An aspartate sat on a loop just ahead of a helix in the target, a prevent-host-death family protein from Coriobacteriia, placing a negative charge in a site rich in valine and proline. A nanobody against this site was altered in steps, each made on the best design so far, the current lead. All structures and binding outcomes described here were computed, and none was measured.

Target sequence: MDGSAKLPPPAPVGITELKNNFASIAKRVHDTSVPCTVLKQGRAYVAIVPVDPGYRTMGKYACNQYTRVLRRLFTFCRNAHDHRITFVLRRRNEDYVAIAPLDPPDTED

Starting nanobody, numbered sequentially along its chain: QLQLVESGGGLVQAGGSMRLSCAASRNIDDYSLGWHRQAPGKQRELVAKISVGGTKYADSVKGRFTISRDNTKNTVYLQMNSLKVEDTAVYYCAAMSLRTYELYWGQGTQVTVSS

In silico complex, binder last:
């Protein structure tokens, strides 16, 4: 039973740990394409995700420069969560990572 | 839940070709699909991914590997050409929900490239 779907996901991080380690977390997400769940007060809040080229068709989004977002990280995470906006962080001439809202889990999940 | 089942791995001579397949248990239109691999003593790494907007490849496989998908068959493929001994690894199919960002993995299939 254990050969399938048993690779461990990266552990979720809290919002403070995210702020303190954003560059390394973002680089890992960018390089591995494995998302990182961000917790606030122990609950799923937002995720740092690889950028999907089709994001423009998947709800609200806004593009911002990576360094601008990093300077105001808590504000962007809160806005992503509260307003259901995916913030695509751009670096030089490419989409680097995104901060995405999470859908609520299924009711019985 | 999404289930992924890889097939097509095995032993191949260097310079040869091999095609991996990954069948999904449901429609994959809302998923980003990819292949990762883990060689002995190394961390898992992305090999290739495919999305509606295009593909991305690790530098070490560019020009030799091709990822593709057939949404009518809920299947993603990795065509591996000009195989090298350093391509030896367990290859894992991965799917990420574009709605929830939940990540699903297959069980992996061994690819062994002999000289």
């Amino acid at each position: 039973m254990d050969g399938s779907a048993k690779l461990p996901p990266p552990a979720p991080v809290g919002i403070t740990e995210l702020k303190n380690n954003f560059a390394s977390i973002a680089k890992r997400v960018h390089d591995t394409s494995v998302p990182c769940t961000v917790l606030k007060q122990g609950r799923a809040y937002v995720a740092i995700v690889p950028v999907d080229p089709g994001y423009r068709t998947m709800g609200k989004y806004a593009c911002n420069q990576y360094t601008r977002v990093l300077r105001r990280l808590f504000t962007f995470c809160r806005n992503a969560h509260d307003h259901r906006i995916t913030f695509v962080l751009r670096r030089r001439n490419e989409d680097y990572v995104a901060i995405a809202p999470l859908d609520p889990p299924d009711t019985e999940d | 839940q999404l289930q992924l089942v890889e097939s097509g791995g095995g032993l191949v001579q260097a310079g040869g070709s091999m095609r991996l397949s990954c069948a999904a248990s449901r429609n994959i239109d809302d998923y980003s699909l990819g292949w990762h691999r883990q060689a002995p003593g190394k961390q898992r790494e992305l090999v290739a991914k495919i999305s509606v907007g295009g593909t991305k490849y690790a530098d070490s496989v560019k020009g030799r590997f091709t990822i593709s998908r057939d949404n009518t068959k809920n299947t993603v493929y990795l065509q591996m050409n000009s195989l090298k001994v350093e391509d030896t690894a367990v290859y894992y199919c991965a799917a990420m929900s574009l709605r929830t960002y939940e990540l699903y993995w297959g069980q992996g299939t061994q690819v062994t490239v002999s000289s």

In the starting model, the nanobody's CDR2 hydrogen-bonded to that aspartate, target Asp52, while CDR3 lay across a largely nonpolar patch and formed a salt bridge with target Asp103.

The first step changed CDR1 serine 32, which grazed target Asp52, to alanine. The variant was predicted to bind more weakly. It could not be placed reliably on the target, suggesting that the hydroxyl was useful beside the carboxylate.

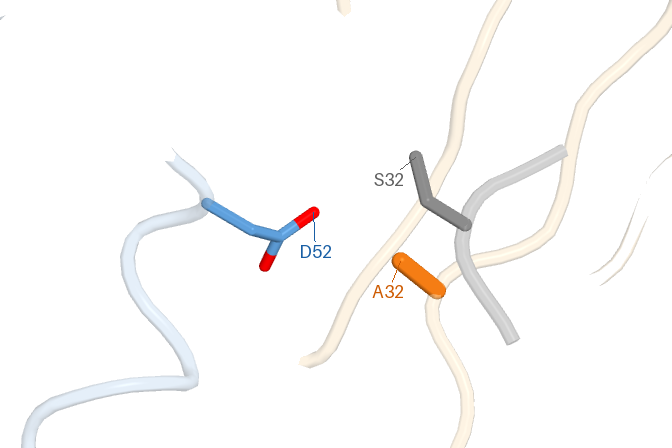
Serine 32 to alanine near target Asp52, with the old side chain gray, the new one orange and target residues blue. Only one of the repeated predictions is pictured each time, with dashes for its possible hydrogen bonds; the text follows the consensus of the predictions, so the two can differ.

Leucine 98 to phenylalanine replaced a CDR3 side chain resting against target Asp52 and Met58. The substitution was computed to be unfavorable. No dependable binding mode emerged, perhaps because the rigid ring did not fit leucine's space.

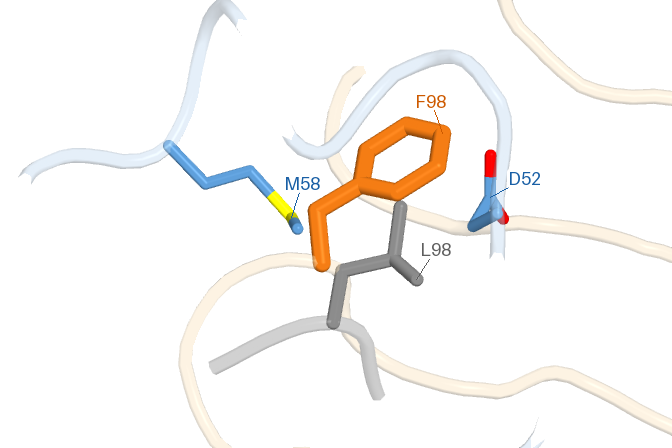
Leucine 98 to phenylalanine, with target Asp52 and Met58.

Arginine 99 to histidine altered the CDR3 partner in the salt bridge with target Asp103. Weaker binding was predicted. The nanobody shifted and the histidine lay against target Met58, probably a poor exchange for the charge pair.

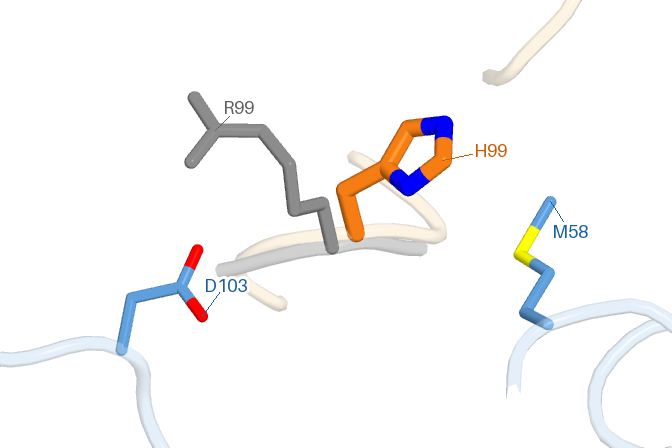
Arginine 99 to histidine, with target Met58 and Asp103.

Methionine 96 to glycine removed a CDR3 side chain that contacted target Pro35 and Pro50. This design was predicted to bind far more weakly. Its placement was uncertain, and both lost nonpolar contact and a looser backbone may have contributed.

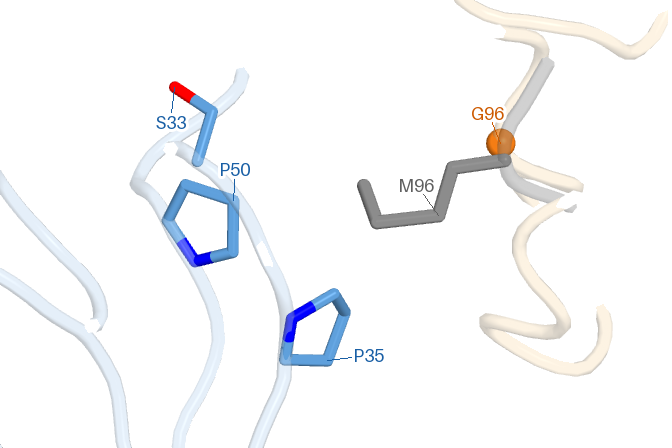
Methionine 96 to glycine, with target Ser33, Pro35 and Pro50.

The next step combined glycine 54 to serine in CDR2 with methionine 96 to valine and tyrosine 101 to asparagine in CDR3. On the target, the glycine had brushed Pro53, the methionine had met Pro35 and Pro50, and the tyrosine had covered Val49 and Ala100. The combination was computed to be unfavorable. It gave no reliable complex, possibly because two packing side chains were shortened at once.

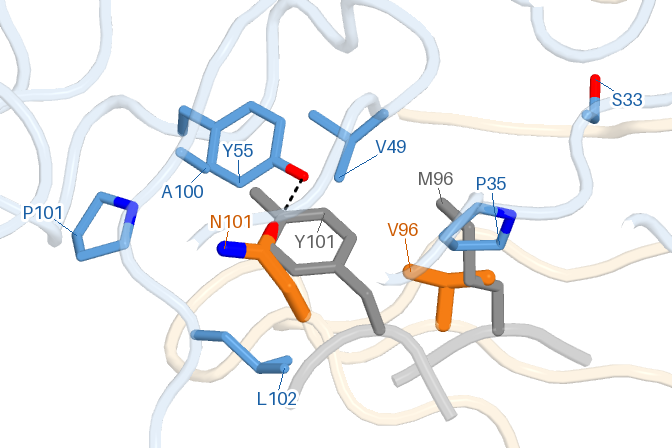
Tyrosine 101 to asparagine and methionine 96 to valine, with target Pro35, Val49 and Ala100.

Serine 32 to asparagine revisited the light contact with target Asp52. The variant was predicted to bind more weakly and had no well-defined orientation. Together with the alanine result, this suggested a preference for a side chain both small and polar.

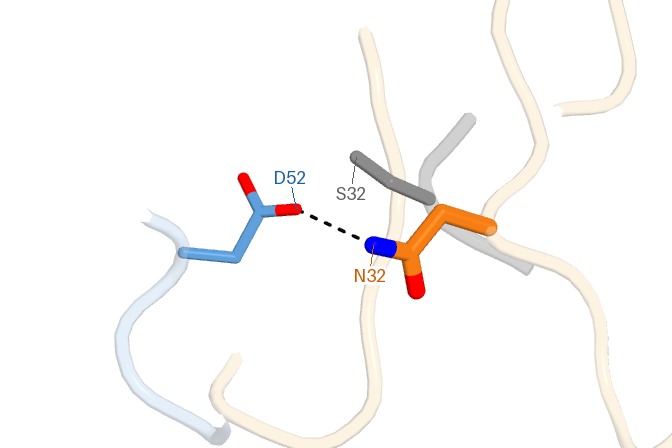
Serine 32 to asparagine beside target Asp52.

Lysine 49 to tyrosine changed a CDR2 residue at the fringe of target Ser33, Pro50 and Val51. It was computed to be unfavorable. The tyrosine made no consistent contact, so the flexible lysine may have reached this loop more easily.

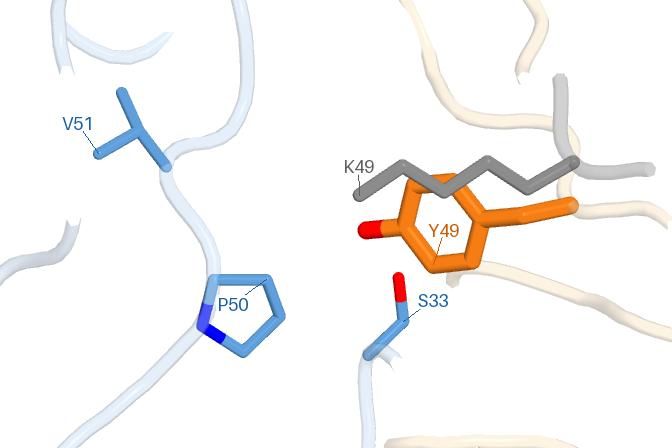
Lysine 49 to tyrosine, with target Ser33, Pro50 and Val51.

Serine 51 to histidine in CDR2, methionine 96 to valine and arginine 99 to lysine were made together. The originals had supplied, respectively, the hydrogen bond to target Asp52, packing on target Pro35 and Pro50, and the salt bridge. Much weaker binding was predicted. No credible complex resulted, and the loss could not be assigned to one substitution.

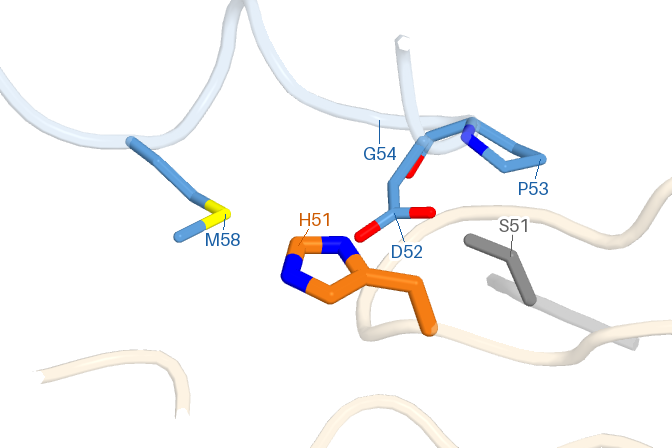
Serine 51 to histidine, with target Asp52, Pro53, Gly54 and Met58.

Tyrosine 101 to arginine replaced the ring over target Val49 and Ala100. Predicted binding was essentially unchanged, and the substitution was not kept. Arginine lay along target Pro35, Ala47, Val49 and Leu102, its aliphatic stem apparently standing in for the ring.

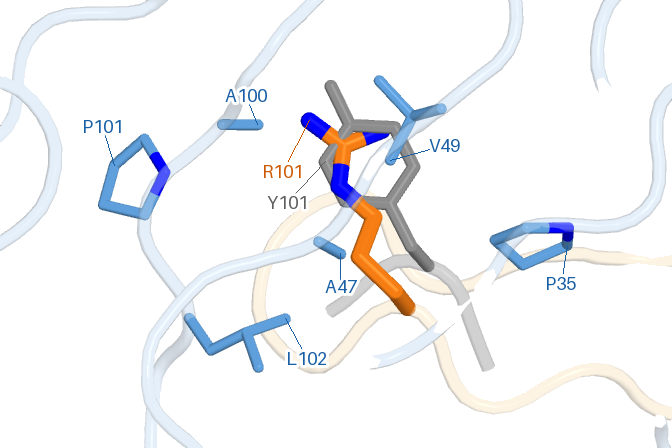
Tyrosine 101 to arginine, with target Pro35, Ala47, Val49 and Leu102.

Serine 32 to arginine and serine 51 to aspartate, both beside target Asp52, accompanied threonine 100 to lysine at a CDR3 position skimming target Leu102. The set was computed to be strongly unfavorable. The model did not settle on a binding mode, and repulsion between the new aspartate and target Asp52 was one plausible cause.

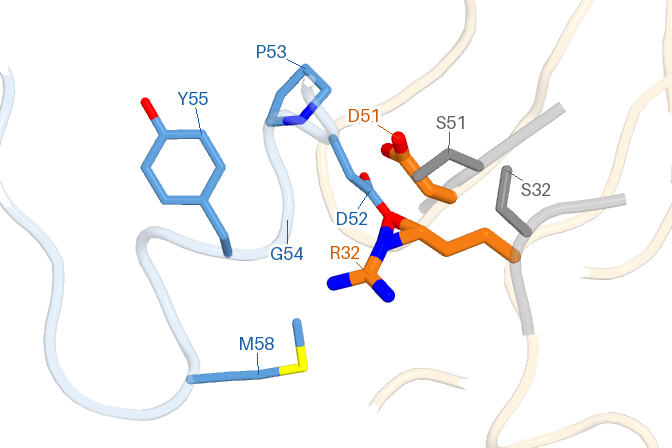
Serine 51 to aspartate and serine 32 to arginine, with target Asp52, Pro53 and Tyr55.

Valine 52 to histidine in CDR2 was combined with tyrosine 101 to histidine and leucine 103 to phenylalanine in CDR3. On the target, the valine had grazed Gly54, the tyrosine had covered Val49 and Ala100, and the leucine had met Val34. This design was predicted to bind more tightly and became the current lead.

In a shifted orientation, nanobody His52 packed against target Gly54, nanobody His101 kept the tyrosine's partners, and nanobody Phe103 spanned target Val34 and Pro35. Nanobody Asp30 and Trp105 also gained contact with target Met58 and Val34, respectively. Broader packing probably helped, although no substitution was isolated.

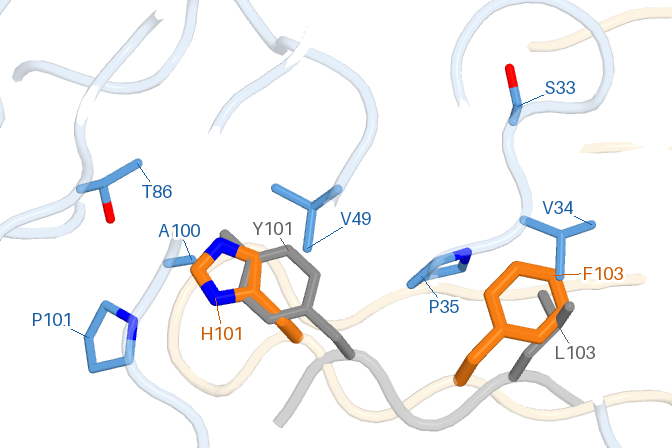
Tyrosine 101 to histidine and leucine 103 to phenylalanine, with target Val34, Pro35, Val49 and Ala100.

Phenylalanine 103 to tryptophan enlarged the ring on target Val34 and Pro35. The variant was predicted to bind more weakly than the current lead. Despite contacts gained elsewhere, the tryptophan held only target Pro35, suggesting that it was too bulky to sit across both.

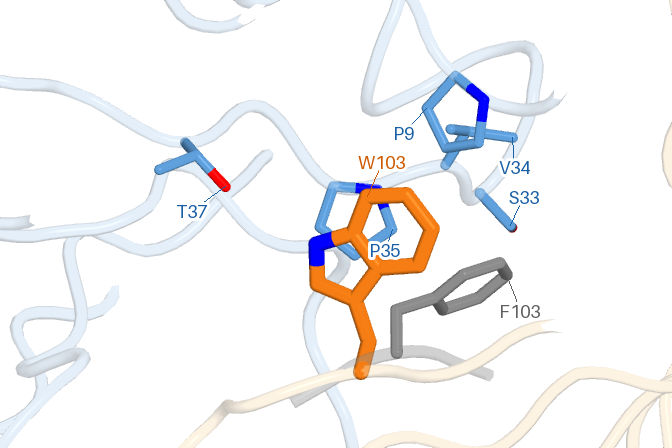
Phenylalanine 103 to tryptophan, with target Ser33, Val34 and Pro35.

Histidine 101 to tryptophan enlarged the ring on target Val49 and Ala100, and was computed to be unfavorable. Those contacts persisted, but the nanobody moved and its His52 left target Gly54. The indole may have been accommodated at the expense of CDR2.

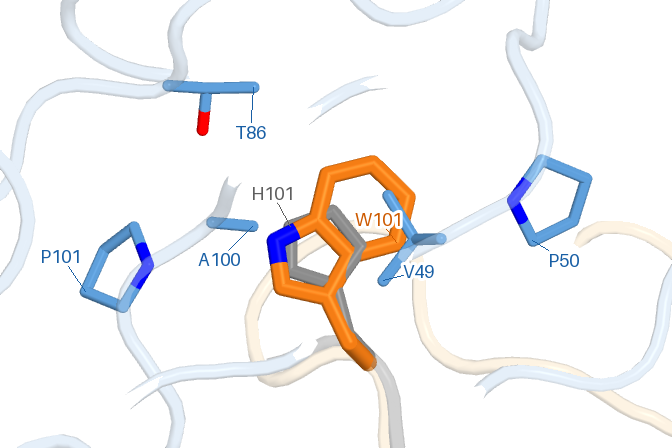
Histidine 101 to tryptophan, with target Val49, Thr86 and Ala100.

Arginine 99 to proline, threonine 100 to asparagine and histidine 101 to tyrosine followed together. In the current lead, the arginine only brushed target Met58, the threonine skimmed target Pro101 and Leu102, and the histidine covered target Val49 and Ala100. The set was computed to be roughly neutral and was not adopted. Tyrosine kept the histidine's partners, while proline and asparagine made marginal contact. The nanobody shifted, gaining packing on target Tyr55 and losing some on target Gly54 and Met58, changes that may have offset one another.

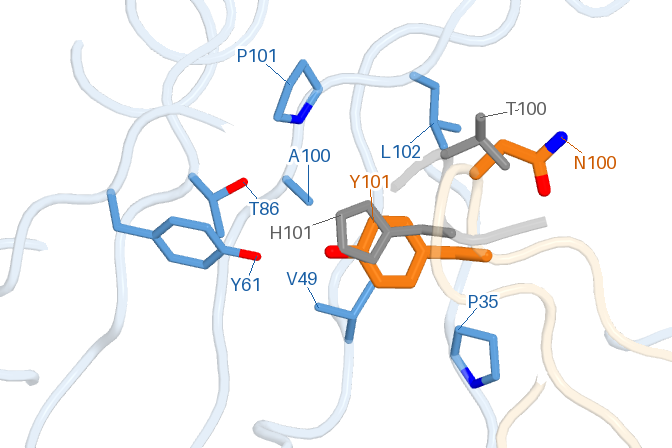
Histidine 101 to tyrosine and threonine 100 to asparagine, with target Val49, Ala100 and Leu102.

Threonine 100 to glutamine lengthened the side chain bordering target Pro101 and Leu102. The design was predicted to bind far more weakly. Glutamine only grazed target Pro101, which explained little. The nanobody moved, however, and despite gains elsewhere its His52, Met96 and Phe103 lost target Gly54, Pro35 and Val34, respectively, suggesting an indirect cost.

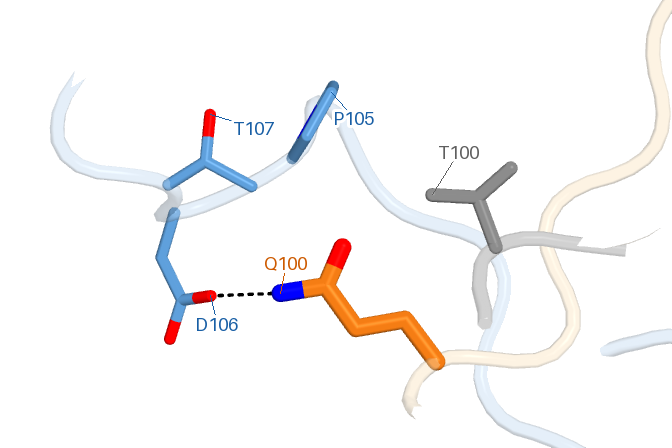
Threonine 100 to glutamine, with target Pro105, Asp106 and Thr107.

Lysine 49 to leucine and lysine 56 to histidine in CDR2 came with threonine 100 to serine. The first lysine had hydrogen-bonded to target Ser33, the second had brushed target His30, and the threonine had bordered target Pro101 and Leu102. Weaker binding was predicted. Neither new CDR2 residue held a contact and the serine stayed peripheral, so the lost hydrogen bond may have contributed.

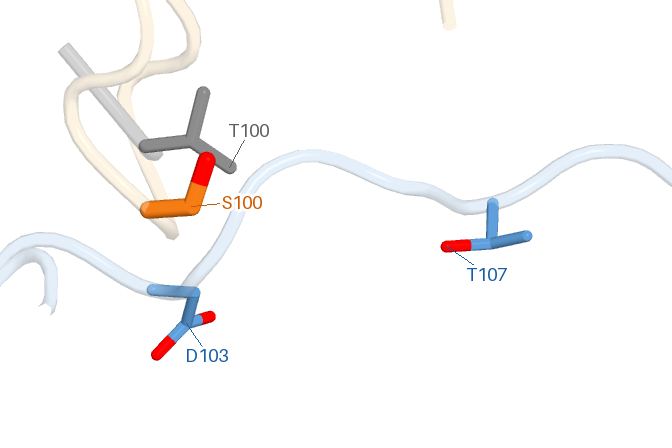
Threonine 100 to serine, with target Asp103 and Thr107.

Glycine 54 to valine added a side chain at a CDR2 position with no persistent target contact. The substitution was computed to be favorable and was carried forward. Valine rested on target Pro53, a nonpolar pairing that likely steadied the loop. Nanobody Ser32 gained a hydrogen bond to target Asp52, nanobody Leu98 reached target Tyr55, and nanobody Arg99 made a backbone hydrogen bond to target Arg84, although nanobody Met96 left target Pro50.

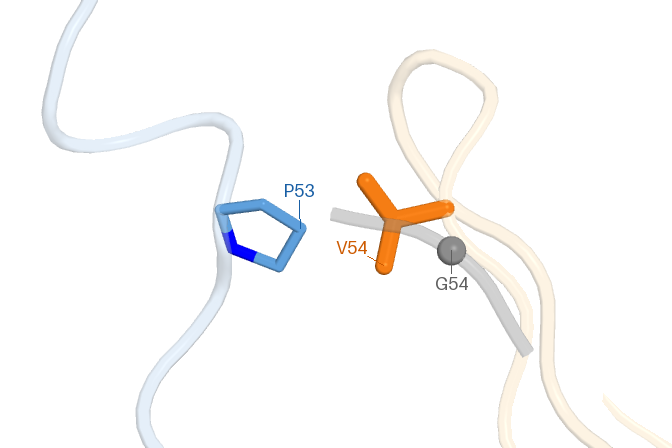
Glycine 54 to valine beside target Pro53.

Threonine 100 to phenylalanine replaced a residue that now lay against target Asp103 and shared a main-chain hydrogen bond with it. The variant was predicted to bind more weakly. The packing remained, but that bond and the one from nanobody Arg99 to target Arg84 disappeared, as though the ring had displaced the CDR3 backbone.

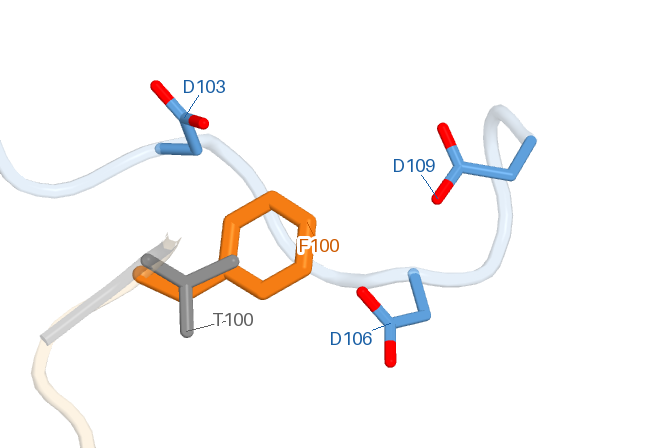
Threonine 100 to phenylalanine, with target Asp103, Asp106 and Asp109.

Glutamate 102 to alanine changed a CDR3 residue whose carboxylate lay near target Asp106. This design was predicted to bind more tightly and became the current lead. Alanine made only slight contact with target Leu102 and Glu108, so the gain probably came from relieving repulsion with the target's acidic tail.

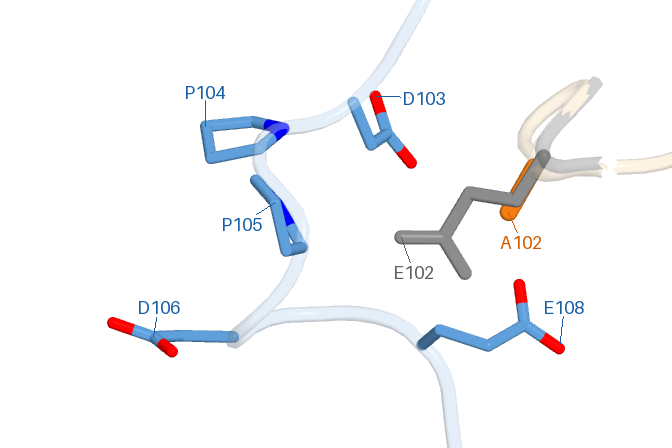
Glutamate 102 to alanine, with target Asp103, Asp106 and Glu108.

The best design overall carried valine 52 to histidine, glycine 54 to valine, tyrosine 101 to histidine, glutamate 102 to alanine and leucine 103 to phenylalanine. It was predicted to bind far more tightly than the start, through a confidently modelled interface.

Final nanobody: QLQLVESGGGLVQAGGSMRLSCAASRNIDDYSLGWHRQAPGKQRELVAKISHGVTKYADSVKGRFTISRDNTKNTVYLQMNSLKVEDTAVYYCAAMSLRTHAFYWGQGTQVTVSS

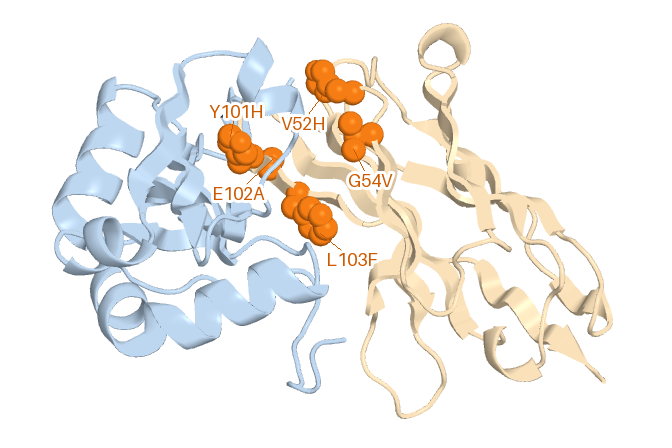
The final complex, with the target pale blue, the nanobody pale orange and side chains differing from the start as orange spheres.

The predictions favored a binder that met target Asp52 with small hydrogen-bond donors, Ser32 and Ser51, and kept its Lys49 within reach of target Ser33. Around these they favored closely fitted packing: binder Val54 on target Pro53, binder Met96 on target Pro35 and Val49, and binder Leu98 on target Asp52, Tyr55 and Met58. Binder His52, His101 and Phe103 were favored as a group, covering target Gly54, Val49, Ala100, Val34 and Pro35, although binder position 101 also tolerated tyrosine or arginine in the starting design.

Facing the target's acidic tail, the predictions favored binder Thr100, whose backbone paired with target Asp103, and a small, uncharged residue at binder position 102. On the binder, they argued against a negative charge at 102, glutamine or phenylalanine at 100, phenylalanine at 98, tryptophan at 101 or 103, and removal of the side chain at 96.